# Mutating a minibinder against an archaeal eL8-family protein

The starting design is a 74-residue minibinder that lays its second and fourth helices against a ribosomal protein eL8/eL30/eS12/Gadd45 domain-containing protein from unclassified Methanocorpusculaceae. All structures and binding outcomes here are computed predictions, not measurements.

Target: MEGHGLREDSDFMGPPPQVPDRSADLPIKMVNLNMDFNLSLRRAIKTGKVVLGQNSVEKIIAENKAELVIVANNAPAKVRTMLTAAENLSLYEFAGSSRQLGKECGRDHMISVLAIVDAGESDILSLKRA

Starting design: SMEREIRRLIREGSEQAYVEIALAILHVDSIRQVRRYLEILREAERRAGPEAARYARRTIRTVEIHLRQLEAAQ

The predicted pose of the binder on its target:
């Protein structure tokens, strides 16, 4: 069943299915759309080095050790101002809130910002734009 | 003092030195002190060669944002 579109579009009479399927031949280079963010982030935490929270991220930026910074969509203005200090910072805007980002890290508290220092065995750095 | 440290980092003149200046000033809550540090940075930009001036301009922009946030909170 190729017309996935999955999943969602099905008419053809009107486009079924495809759809998807609709168009079935999406480029394989859309890998980051298929990445499991939670799994990748937790693997980075387990097998690499990740720092969580504004103060820890500031220290990593000062040491020029941030491979990637991930920021929640509701991060406070002071956090965003801190992120303007370094020109070449690789930044990924997480689509959810700090509560959701904390949950993605396996924590029971909010996390507005985190930095990947070492991805370990994860594919989390695929979020960077080349 | 913090002013002495800022001037030391300006003499170093590297990109990372200016990142450190910006991060340090973001912890300063006194509008008067932030304005003073901003004037020091502007002088450093005027005296710098092209690369250090570019680093200084980025730090100045970050400090100006911080200053506006402090002023809005008064």
């Amino acid at each position: 069943m190729e017309g996935h579109g999955l999943r969602e579009d099905s008419d053809f009479m009107g486009p079924p299915p495809q759809v998807p399927d609709r168009s079935a031949d999406l480029p394989i280079k859309m890998v980051n759309l298929n990445m499991d963010f939670n799994l990748s982030l937790r693997r980075a935490i387990k097998t690499g080095k990740v720092v969580l929270g504004q103060n820890s991220v500031e220290k990593i930026i000062a040491e020029n050790k941030a491979e990637l910074v991930i920021v929640a969509n509701n991060a406070p203005a002071k956090v965003r101002t801190m992120l303007t200090a370094a020109e070449n910072l690789s930044l990924y805007e997480f689509a959810g809130s700090s509560r959701q980002l904390g949950k993605e890290c396996g924590r029971d508290h909010m996390i507005s910002v985190l930095a990947i220092v070492d991805a370990g065995e994860s594919d989390i750095l695929s979020l960077k734009r080349a | 003092s913090m002013e002495r440290e800022i001037r030391r980092l300006i003499r170093e003149g590297s990109e990372q030195a200016y990142v450190e200046i910006a991060l340090a000033i973001l912890h300063v809550d006194s509008i008067r002190q932030v304005r003073r540090y901003l004037e020091i940075l502007r002088e450093a930009e005027r005296r710098a060669g092209p690369e250090a001036a570019r680093y200084a301009r980025r730090t100045i922009r970050t400090v100006e944002i911080h200053l506006r946030q402090l002023e809005a909170a008064q």

On binder helix 2, Q16, V19, L23, L26 and H27 face the target stretches E58–N64 and T81–A86. On helix 4, R54, R58, T62, I65 and Q69 run from the target's loop residue E87 back to its helical T81. Each variant is built on the best design so far, called the parent, and compared with it.

## The contact faces of helices 4 and 2

Q: What happens when two arginines on binder helix 4 become aromatic, in R54→H/R58→W?

A: The variant ranks far lower. In the parent, R54 forms a salt bridge with target E87 and R58 rests against the same glutamate; the variant has no reliable placement on the target. Losing positive charge beside E87 is a plausible cause, though the two mutations cannot be judged separately.

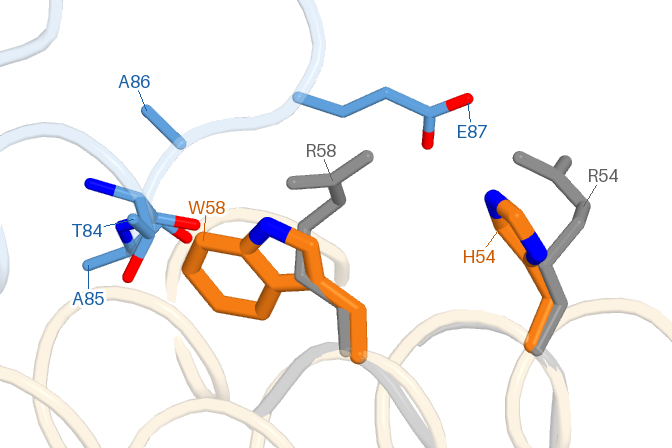
R54→H/R58→W overlaid on the parent's pose near target T84, A85, A86 and E87, with old side chains gray, new ones orange and target residues blue. These views use one predicted model apiece and draw its polar contacts as dashes; the text follows the consensus of the predictions, so the two can differ.

Q: How does T62→S, which removes a methyl group on helix 4, fare?

A: It is predicted to destabilize the complex greatly. Binder T62 hydrogen-bonds to the backbone and side chain of target T84 and sits against A85. Serine keeps the hydroxyl, yet the binding mode becomes uncertain, suggesting that the methyl supplies packing and helps orient the hydroxyl.

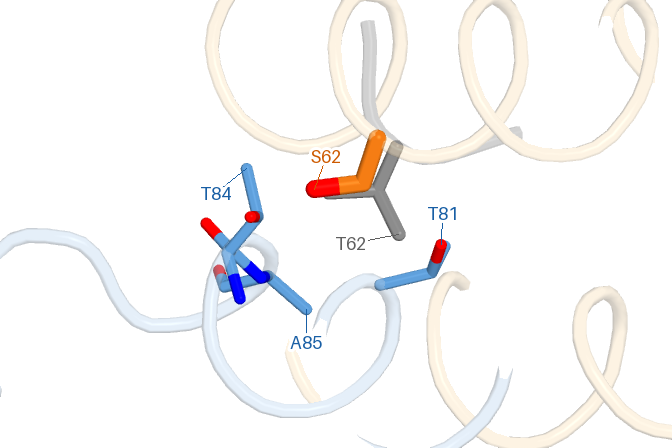
T62→S beside target T81, T84 and A85.

Q: What about E20→Q, an acid-to-amide swap on helix 2?

A: This variant ranks higher and becomes the parent. E20 only grazes target A62, whereas Q20 hydrogen-bonds to its backbone. An amide can donate a hydrogen bond to a backbone carbonyl and a carboxylate cannot, so either the new bond or the removal of charge may help.

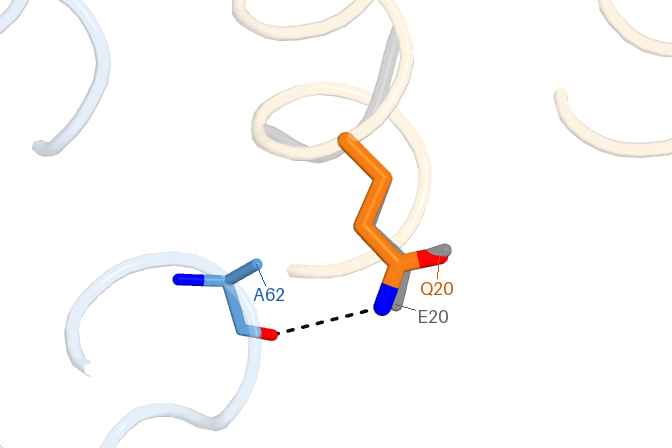
E20→Q beside target A62.

Q: What does shortening a helix 2 side chain with L26→V do?

A: A large destabilization is predicted. L26 lies against target T81 and M82, while valine merely brushes K78 and T81. Elsewhere, binder V19 leaves target A86, Q20 loses its bond to A62, and E15 is no longer near E87, which suggests that the shorter side chain lets the helix shift.

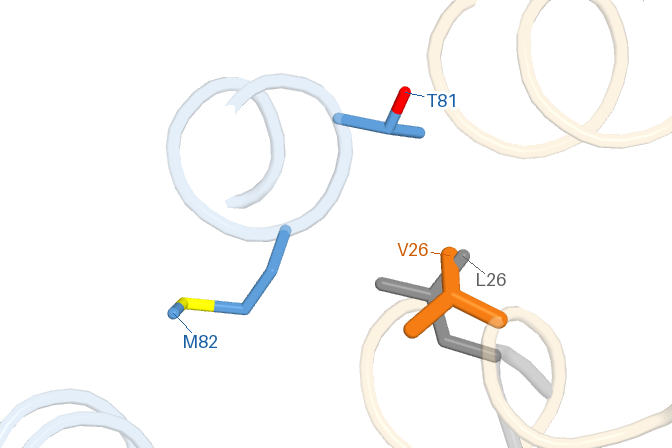
L26→V beside target T81 and M82.

## In and around the hydrophobic patch

Q: Does A52→L, which adds bulk on helix 4, change the ranking?

A: It stays about level, and the parent is kept. Neither alanine nor leucine makes a lasting contact with the target, so the added hydrophobic surface apparently has nothing there to meet.

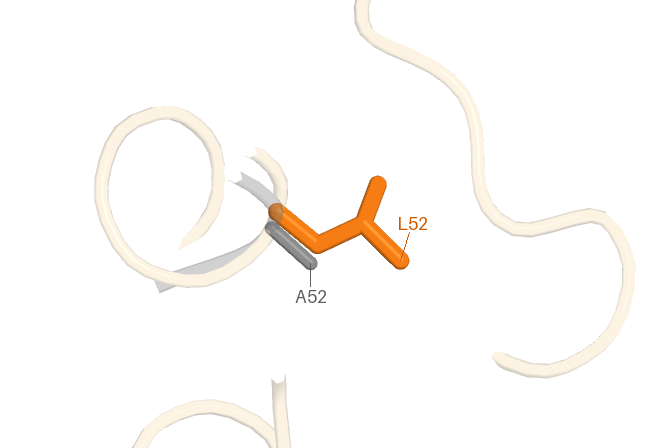
A52→L, with no target residue close enough to draw.

Q: What comes of L26→I/Q69→L, with one mutation on each contact helix?

A: Predicted stability is essentially unchanged, and neither mutation is carried forward. I26 keeps leucine's contact with target M82 but loses T81. Binder position 69 trades a hydrogen bond to target T81 for nonpolar contact with A77. Each mutation could be neutral, or one could offset the other.

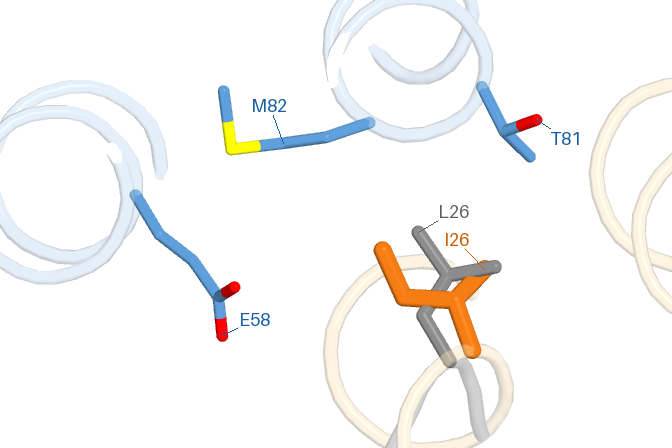
L26→I beside target E58, T81 and M82.

Q: Where does A22→V/D29→S, in helix 2 and the loop after it, rank?

A: Far lower than the parent. V22 presses against target A85, which alanine only skims, and binder position 29 has no persistent target contact in either form. Meanwhile, binder R54 loses its salt bridge to target E87, and T62 loses its packing against A85. Valine may crowd helix 4, but the loop mutation could equally be responsible.

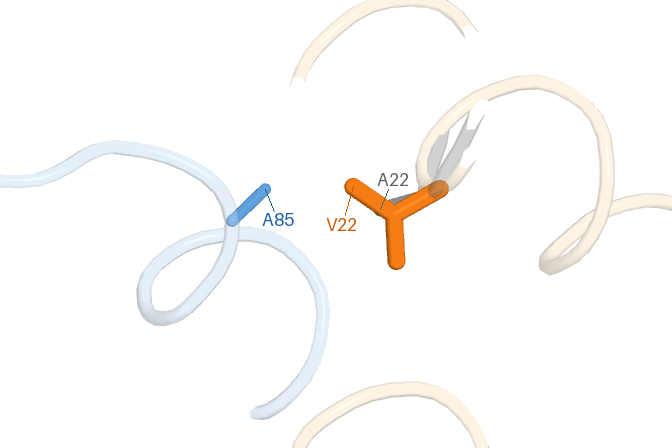
A22→V beside target A85.

Q: Suppose helix 2 takes a nonpolar side chain through Q20→I. What follows?

A: The variant ranks about even with the parent, so Q20 stays. Isoleucine replaces the hydrogen bond to the backbone of target A62 with packing against that residue. The bond therefore seems replaceable, and the earlier gain may owe something to removing glutamate's charge.

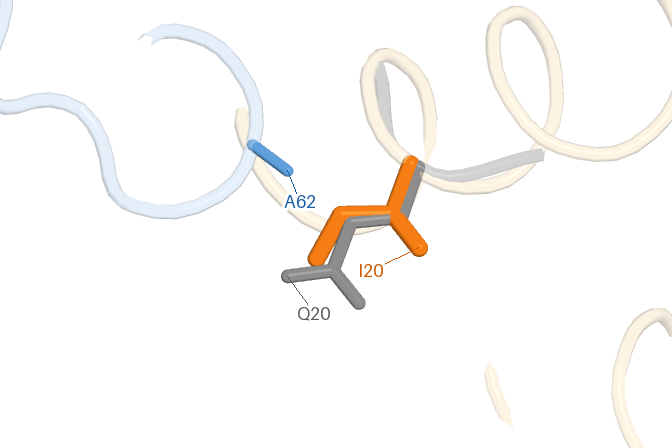
Q20→I beside target A62.

Q: How does the complex respond to a polar ring on helix 2, L26→H?

A: The mutation is predicted to destabilize it. The binder adopts a different pose, in which H26 lies against target Y92 and L127 and hydrogen-bonds to the L127 backbone. Histidine is probably a poorer match than leucine for target T81 and M82, and its new contacts do not make up the difference.

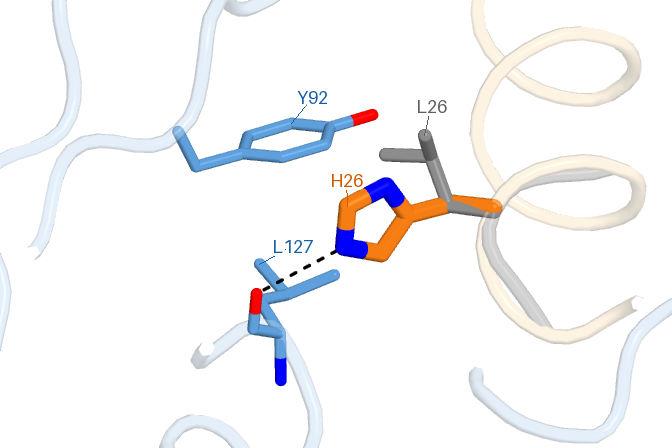
L26→H near target Y92 and L127, with the parent overlaid on the new pose.

## The polar rim and the nonpolar center

Q: What is the effect of R58→K, which exchanges one positive residue for another on helix 4?

A: There is no appreciable change in rank, and arginine is retained. In the current parent, R58 forms a salt bridge with target E87, hydrogen-bonds to the T84 backbone and lies along A85, A86 and E87. Lysine keeps only the packing against E87, while binder A22 gains contact with target A85. Positive charge in this area may matter more than the exact contacts.

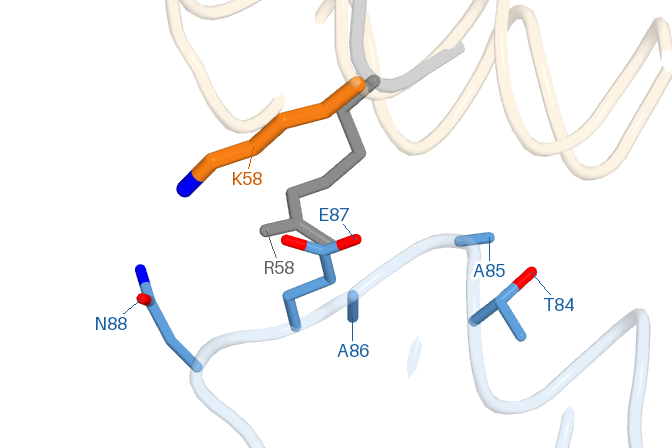
R58→K beside target T84, A85, A86, E87 and N88.

Q: And L26→F/R54→K, with an aromatic ring on helix 2 and a lysine on helix 4?

A: Together they are predicted to destabilize the complex sharply. F26 keeps target T81 and M82 and also reaches K78, but K54 loses the salt bridge to E87 and finds no steady partner. Binder A22 gains contact with target A85, and E15 is no longer close to E87. The lost bridge, the bulkier ring or both could account for the drop.

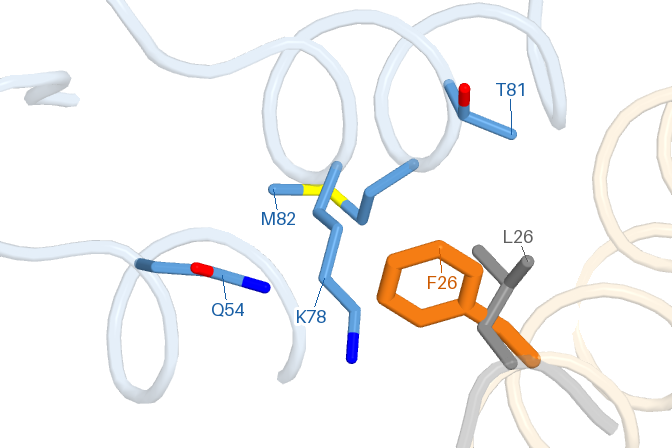
L26→F beside target Q54, K78, T81 and M82.

Q: What if polar side chains on both helices grow longer, in Q16→R/T62→Q?

A: The variant ranks far lower. The parent's Q16 hydrogen-bonds to the backbone of target I61 and A62 and touches N64, while its T62 engages T84 and A85. No dependable pose emerges for the variant. Bonds to backbone demand precise reach, which longer side chains may overshoot, but the role of Q16→R is not isolated.

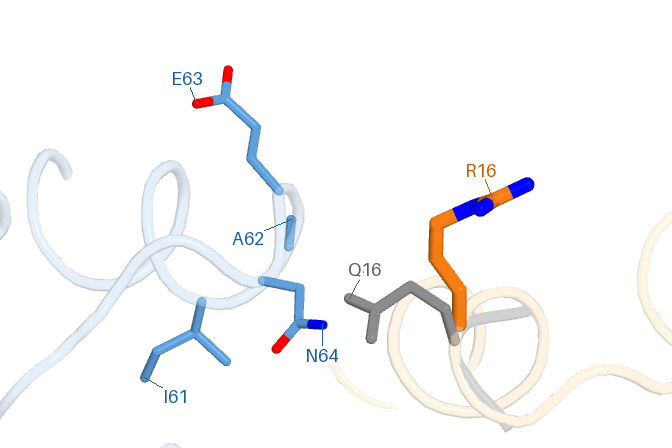
Q16→R overlaid on the parent's pose near target I61, A62, E63 and N64.

## Helix 2 and the adjoining loop

Q: How does the binder loop mutation D29→L fare by itself?

A: It is predicted to be strongly destabilizing. D29 has no steady contact with the target, yet with leucine the binder cannot be placed with confidence. The contacts do not explain this. Aspartate often shapes turns and caps helices, so a role in the binder's own structure is possible.

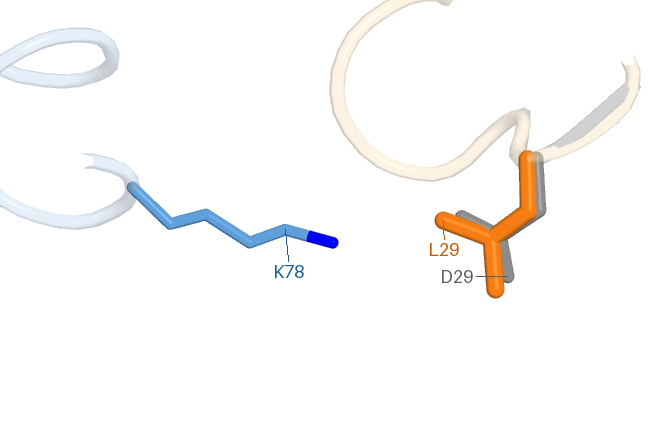
D29→L overlaid on the parent's pose near target K78.

Q: What results from L23→Q/D29→M, which makes helix 2 more polar and the loop less so?

A: This pair also ranks far lower, and its pose is unresolved. Binder L23 normally nestles among target E58, I61, A62 and A85, where a polar amide would probably be costly to bury. However, the variant also removes the non-contacting D29, and every variant lacking that aspartate fares badly, so L23→Q cannot be singled out.

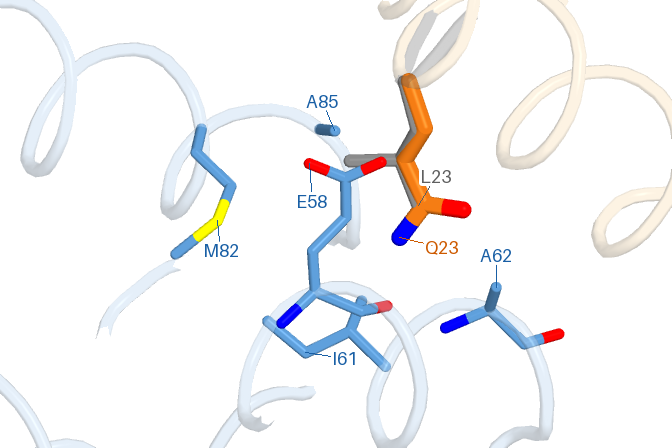
L23→Q overlaid on the parent's pose near target E58, I61, A62, M82 and A85.

## The edges of the interface

Q: What does R58→I, a branched hydrocarbon on helix 4, do to the complex?

A: The prediction is a large loss of stability. Arginine's contacts along target T84–E87, including the salt bridge, give way to an uncertain binding mode. Since lysine is tolerated here and isoleucine is not, the position appears to need a long, flexible, positive side chain.

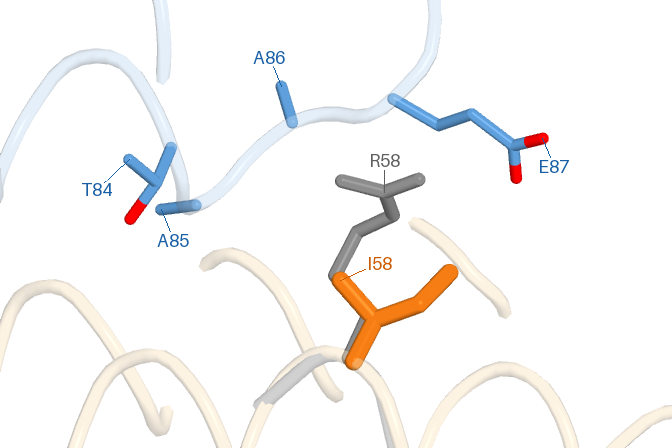
R58→I overlaid on the parent's pose near target T84, A85, A86 and E87.

Q: How does E15→N/Q20→R, with both mutations on helix 2, compare with the parent?

A: It is predicted to stabilize the complex, and both mutations are kept. Binder E15 sits near the like-charged target E87, whereas neutral N15 makes no lasting contact. R20 preserves the hydrogen bond to the backbone of target A62 and adds packing against it. Reduced repulsion and extra packing are both plausible contributors, and this variant does not separate them.

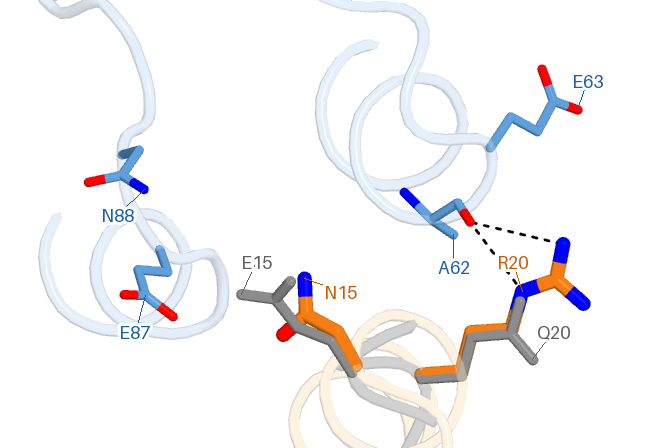
E15→N/Q20→R with target A62, E63, E87 and N88.

## The whole interface

The best design carries E15→N/E20→R relative to the start. It ranks far higher than the starting design, and its interface is predicted with confidence.

Final design: SMEREIRRLIREGSNQAYVRIALAILHVDSIRQVRRYLEILREAERRAGPEAARYARRTIRTVEIHLRQLEAAQ

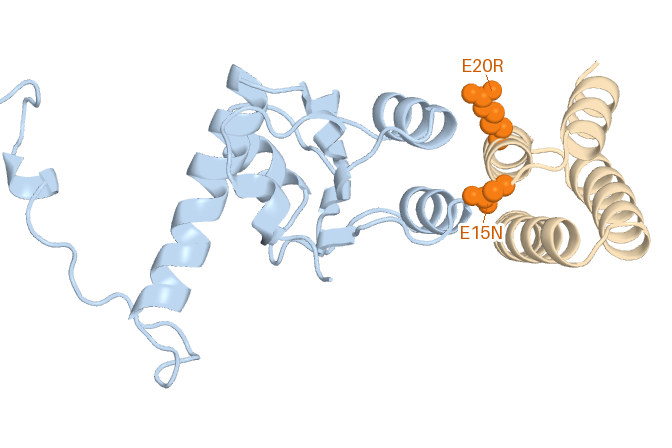
The final complex, with the target pale blue, the binder pale orange and the side chains changed by E15→N/E20→R as orange spheres.

The predictions favor a nonpolar center, with binder V19, A22, L23, L26 and I65 covering target I61, A62, T81, M82, A85 and A86. Leucine suits position 26, and isoleucine is tolerated alongside Q69→L. Valine and histidine rank lower there, as does phenylalanine when paired with R54→K.

Around that center, the favored design makes hydrogen bonds from binder Q16 and R20 to the target backbone around A62, from H27 to E58, from T62 to T84 and from Q69 to T81. Position 62 prefers threonine even over serine, while position 20 accepts glutamine, isoleucine or, together with N15, arginine.

Near target E87, the predictions favor positive charge on the binder: arginine at 54, and arginine or lysine at 58. They argue against glutamate at binder position 20 and possibly 15, against a hydrophobic residue at 58, and against replacing the loop residue D29, even though it makes no steady contact with the target.